# Editing a nanobody against a DUF6950 domain-containing protein

A glutamine stands out on one helix of the target, a DUF6950 domain-containing protein from Pseudomonadota. It offers hydrogen bonds beside a nonpolar patch of isoleucines and tryptophans, and this is where the starting nanobody (VHH) sits.

Target sequence: MRHPDWQIRIITTIQAATERPFCWGENDCCLFVADVCLAACDKDPAAQYRGRYTTEIGAKRVLAKTHGSIEAALDALFVRVPIAMAQRGDALVFDGPNGITAGVMWAGQVWAMTEQGARPIPDQVPLIAWRVE

Starting nanobody: DVQLVESGGGLVQAGGSLRLSCAASGFTFSEYVMYWGRQAPGKGREWVSGILSNGALYAYAKSVKGRFTISRDNAKNTLYLQMNNLKPEDTALYYCARVEKGPGLTTYWGQGTQVTVSS

Computed backbone of the complex, before any changes:
């Protein structure tokens, strides 16, 4: 279940992700979503690959050896919910301006990693949602 | 020499409004997540509302959602809480807090400002 203070924990996590540019193995799309999950409920979908890569190629290799995809990592920990039922702090896979990627729902916005750090993403189409709890 | 100084509290009748201010000094205010908390007599501290360093994202405790509005003015190093439709159960010492960077929710708090809502 979520921490009693999950809202401020997630706000603080998003803050940290906005302060740093994209960096494989440090501040990337999968780690952003995983850090939010950790802050909300102490479950880490990146537990098996966190700290195991520093490049895009490394990330793909580690992910292939573990869950195969971020969707599979999220499925291992969380239950899918209808898109219309996604709530603050839930994880998403969505189709955005730069393709399919992962993010976090907050008050009708999807937040995800960009080259400049985490940002709200316009013009996105949610594909899958998970209840983070 | 971090300081958070709250003001704007007072006695108000139920249904009334107050605007709290928190003046920050001794640190770069615009780099920090800030929040308001409160403590009613004989009760533990309760989180009320928090806001991202640039104001782009905020949240409210269920008990105050729709009645309270958090905001910040980074040019003035000031955090605000607009409190509308006040109820006696909102009576508490209200304090602002700076969330420390790093793990956990370690915070610096001000001394607080008293809000008393009469029936």

All structures and binding effects here are computed, and confirming them would take experiments. Each mutant is made from, and compared with, the best design so far, called the reference.

## L105W

L105W is predicted to weaken binding. In the binder's CDR3, L105 rests against target I8 and R9. With tryptophan, the binder cannot be placed reliably, perhaps because the double ring is too bulky for that spot. Leucine stays.

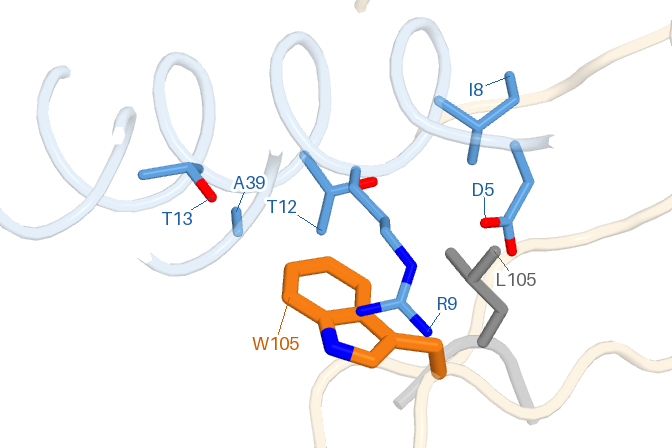
L105W, with the old side chain in gray, the new one in orange and target residues including I8, R9 and T12 in blue. Here and below, any dashes link polar atoms that lie close in one sampled model; the discussion ignores those that don't recur across predictions.

## V99N

With V99N, the binder is expected to hold the target less firmly. V99 in CDR3 lies against target T12, and the mutant has no dependable bound structure. An amide may be costly to bury where valine made a nonpolar contact. The edit is dropped.

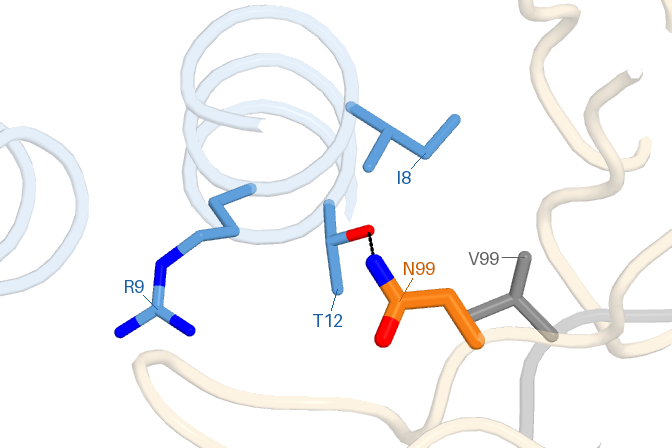
V99N beside target I8, R9 and T12.

## Y58R/L105K

Y58R/L105K probably impairs binding, according to the prediction. In the reference, the backbone of CDR2's Y58 hydrogen-bonds to target W106, while L105 touches target I8 and R9. Lysine could be repelled by R9, but the mutant's placement is uncertain and neither edit is tested alone. Neither is kept.

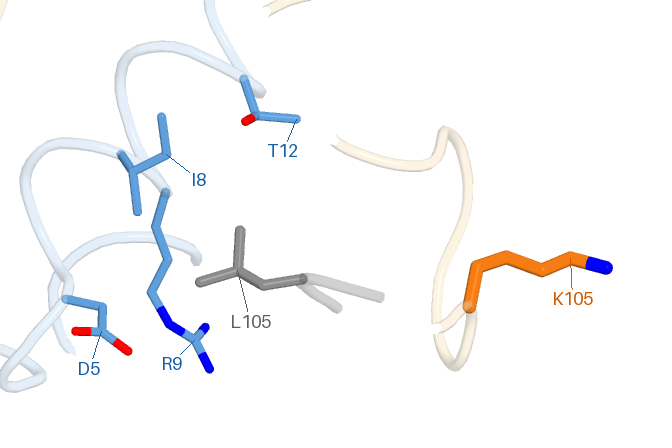
L105K laid onto the earlier design's pose, near target I8 and R9.

## L57Q

Compared with the reference, the L57Q mutant is predicted to bind more weakly. L57 in CDR2 nestles among target I11, I14, W106 and W111. No trustworthy complex emerges for glutamine, whose polar tip presumably suits these greasy neighbors poorly. The reference stands.

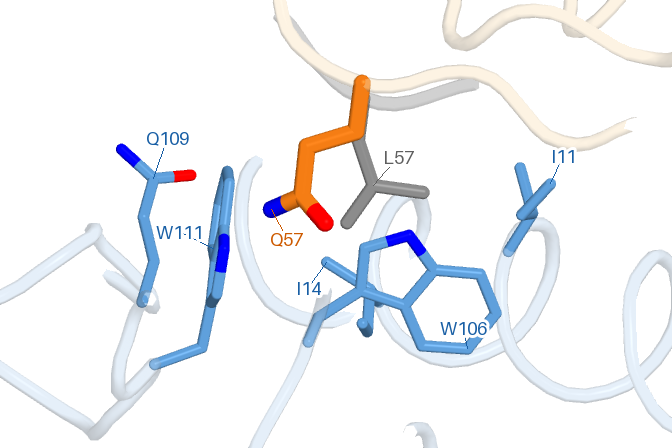
L57Q superimposed on the earlier design's pose, among target I11, I14, W106 and W111.

## V33T/L105F

The V33T/L105F mutant is set against the reference, and its computed binding is inferior. V33 in CDR1 contacts target I11 and Q15, and L105 contacts target I8 and R9. The mutant's contacts are too uncertain to show which edit is responsible, and the pair is set aside.

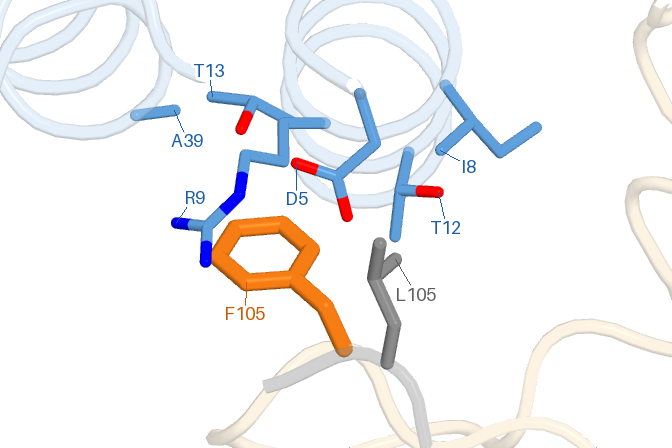
L105F in the double mutant, near target I8, R9, T12 and A39.

## V33T/A56D

V33T/A56D weakens predicted binding. Threonine adds a hydroxyl where V33 meets target I11 and Q15, and aspartate adds a charge where CDR2's A56 leans on target W111. Either could disturb a nonpolar contact, though there is no reliable structure to check. The starting design remains the reference.

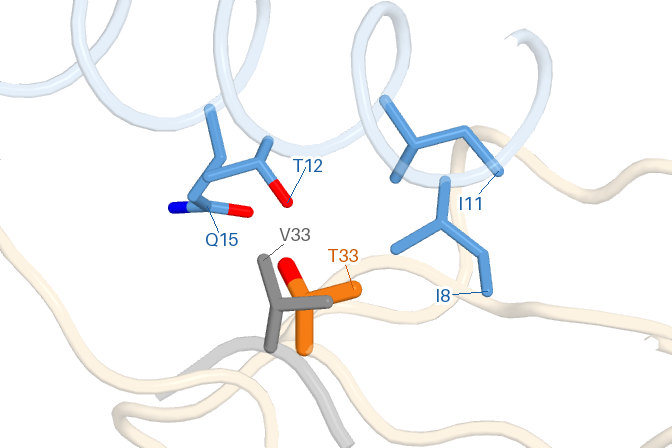
V33T with target I8, I11, T12 and Q15.

## L105F

With L105F alone, the binder is predicted to hold the target more firmly. Leucine touches target I8 and R9, whereas phenylalanine lies against R9, T12 and A39. Its flat ring seems to reach farther without the bulk of tryptophan. This also points to V33T as the liability in V33T/L105F. The L105F mutant becomes the reference.

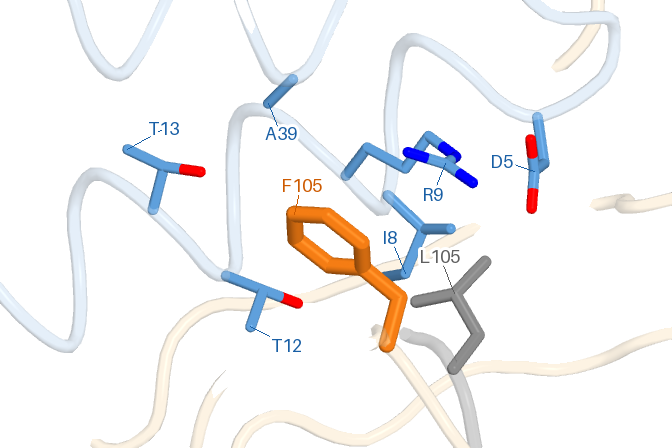
L105F with target I8, R9, T12 and A39.

## L52S

L52S is expected to improve binding greatly. In CDR2, L52 presses on target I11 and Q15, which serine only grazes.

Elsewhere, the backbone of binder E31 gains a hydrogen bond to target Q15, binder V33 reaches target T12, and framework W47 hydrogen-bonds to the backbone of target P4. Binder K65 no longer sits near the like charge of target R88. The binder loses the backbone bond from Y58 to target W106 and a contact between V99 and target I8. A smaller side chain may let the whole binder settle more comfortably. L52S is carried forward.

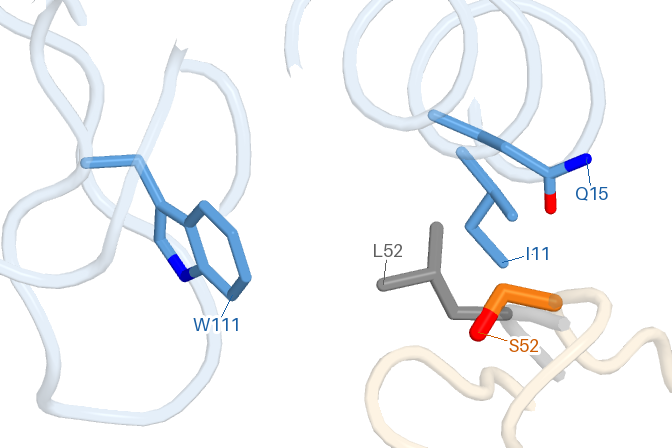
L52S near target I11, Q15 and W111.

## S52W

Against the new reference, the S52W mutant is predicted to bind far more weakly. Serine just brushes target I11 and Q15, and tryptophan leaves the binder without a convincing placement. That fits the idea that space is tight here. Serine stays.

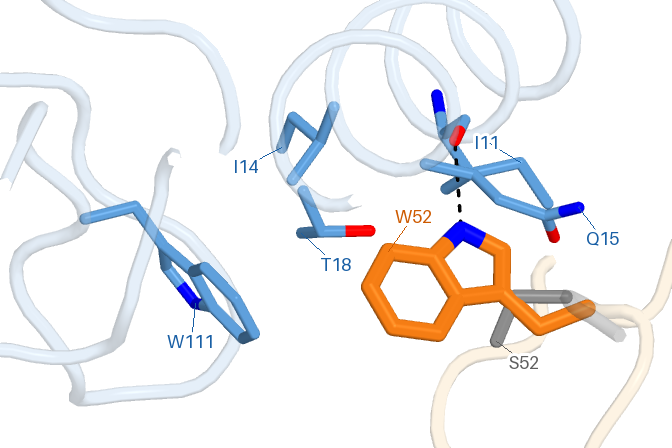
S52W with target I11, I14, Q15, T18 and W111.

## L57M

When the L57M mutant is set against the reference, its computed binding is about the same. Methionine keeps leucine's contacts with target I11, I14, W106 and W111 and adds Q15. The patch apparently accepts another hydrophobic chain of similar size. With no clear gain, leucine is retained.

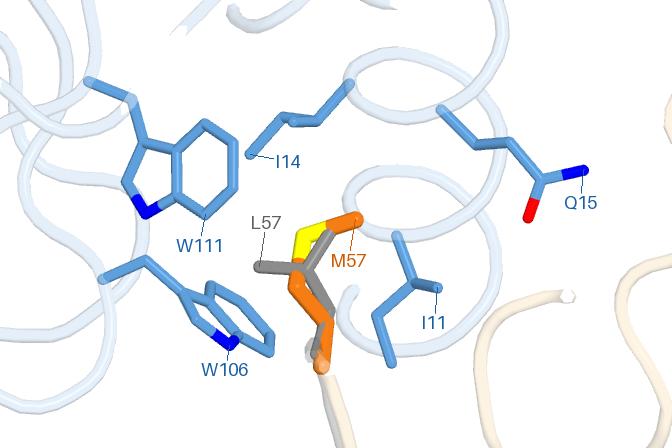
L57M among target I11, I14, Q15, W106 and W111.

## L57P

L57P sharply weakens predicted binding, and no credible complex is obtained. Proline probably cannot span target I11, I14, W106 and W111 as leucine does, and its ring may also distort the CDR2 backbone. The edit is discarded.

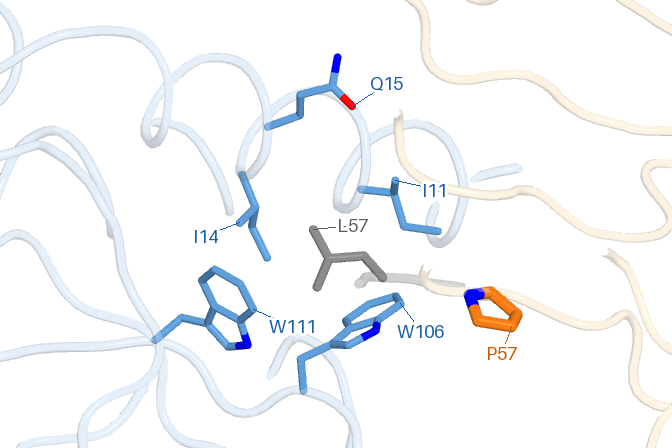
L57P laid onto the earlier design's pose, near target I11, I14, W106 and W111.

## E31R/G50A

With E31R/G50A, the modelled binder holds the target more firmly. Position 31 in CDR1 hydrogen-bonds to target Q15 through its backbone both before and after the charge reversal. Position 50 in CDR2 only skims target I8 and I11, as glycine or as alanine. These contacts do not explain the gain, and both edits enter the reference together.

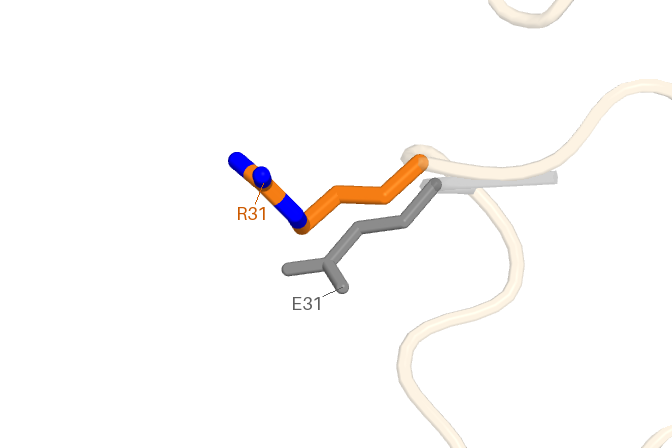
E31R, with no target residue close enough to be drawn.

## Y35I/S53G

Y35I/S53G is expected to improve binding. Isoleucine in CDR1 preserves tyrosine's contact with target I8. Glycine in CDR2 keeps the backbone hydrogen bond to target Q15 but gives up the one from serine's side chain, and binder W47 loses a contact with target D5. Smaller residues might ease the fit, although the contacts offer no clear reason and neither edit is isolated. Both are carried forward.

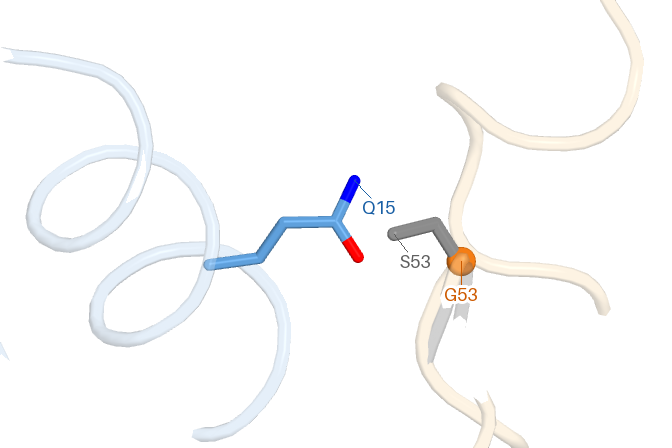
S53G next to target Q15.

## A56L/F105Q

Relative to the reference, the A56L/F105Q mutant is predicted to bind more weakly. Leucine at 56 still touches target W111. Glutamine at 105 scarcely reaches target R9 and T12 and loses phenylalanine's contact with A39, while binder V33 parts from T12. Losing the ring is a plausible cause, though A56L may contribute. Neither edit is kept.

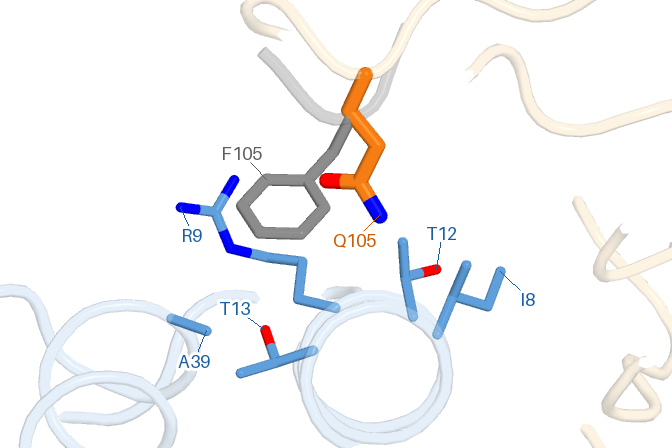
F105Q near target R9, T12 and A39.

## V33L

The V33L mutant is weighed against the reference, and its computed binding is far inferior. Valine fits against target I11, T12 and Q15, while leucine keeps only I11 and T12. Since the similarly sized but polar threonine also appears unfavorable, this position seems to need both valine's compact shape and its nonpolar surface. Valine stays.

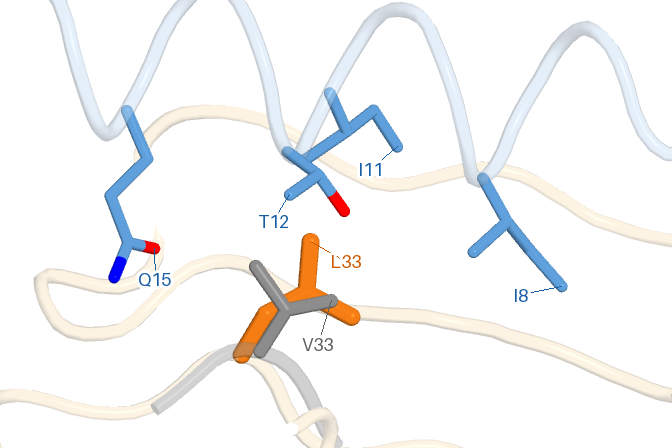
V33L beside target I8, I11, T12 and Q15.

## S52H

S52H greatly weakens predicted binding. Where serine hardly meets the target, histidine contacts I11, I14, Q15 and T18 and hydrogen-bonds to Q15. Binder L57, however, loses target I11. The ring may act as a wedge, so that contacts added at one position spoil the fit nearby. Serine is retained.

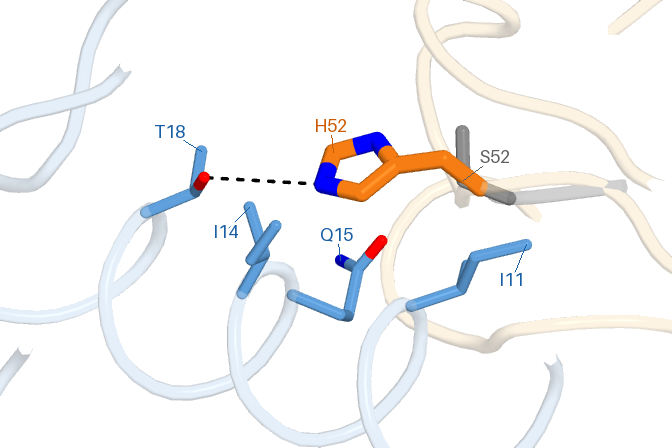
S52H with target I11, I14, Q15 and T18.

## Y58T/F105W

With Y58T/F105W, the binder is predicted to hold the target far less firmly. The backbone at 58, which now hydrogen-bonds to target R88, keeps that bond and adds one to target W106. Tryptophan at 105 retains target R9 and T12 but loses A39. An oversized ring would agree with the L105W result, although Y58T may share the blame. The reference is unchanged.

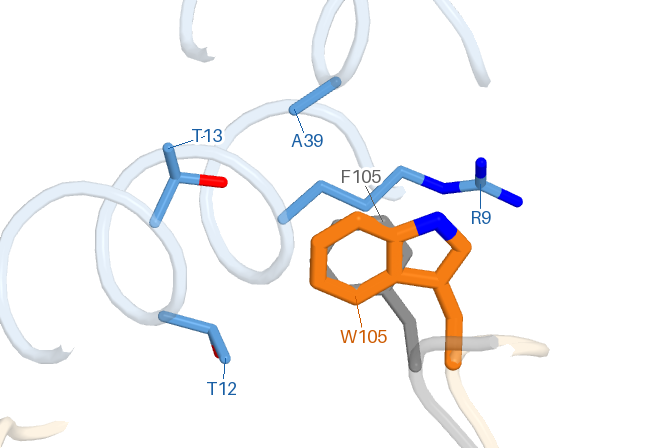
F105W near target R9, T12, T13 and A39.

## The resulting design

The best design overall carries E31R/Y35I/G50A/L52S/S53G/L105F. Its predicted binding is far better than that of the starting nanobody, and its interface is modelled with confidence.

Final sequence: DVQLVESGGGLVQAGGSLRLSCAASGFTFSRYVMIWGRQAPGKGREWVSAISGNGALYAYAKSVKGRFTISRDNAKNTLYLQMNNLKPEDTALYYCARVEKGPGFTTYWGQGTQVTVSS

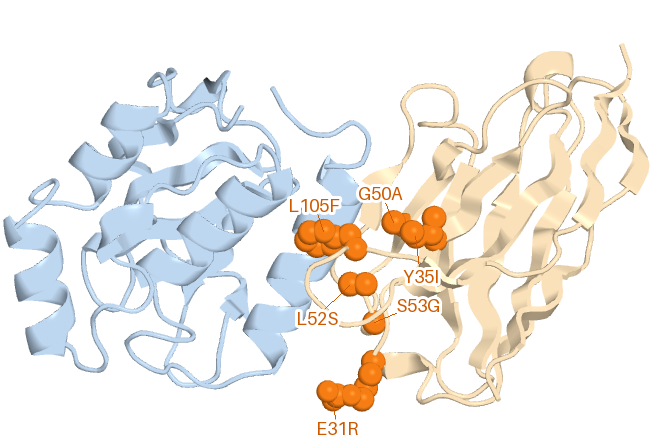
The whole final complex, with the target in pale blue, the binder in pale orange and side chains that differ from the start as orange spheres.

## What this target wants from a binder

The predictions favor nonpolar side chains of closely matched size at the main packing positions. These are valine at binder position 33 against target I11, T12 and Q15; leucine or methionine at 57 against target I11, I14, W106 and W111; and phenylalanine at 105 across target R9, T12 and A39. Binder position 52 does best when small, with serine well ahead of leucine, histidine and tryptophan.

Around this core, the favored binder hydrogen-bonds to target Q15 through the backbones of R31 and G53, and to target R88 through that of Y58. Its I35, W47 and A59 together cover target Q7 and I8, its A56 touches target W111, and its K101 forms a salt bridge with target E19. E31R/G50A and Y35I/S53G are supported only as pairs.

The predictions argue against bulk at binder position 52, leucine or threonine at 33, glutamine or proline at 57, asparagine at 99 and tryptophan at 105. Lysine and glutamine at 105 also look unpromising, though each is seen only alongside another edit.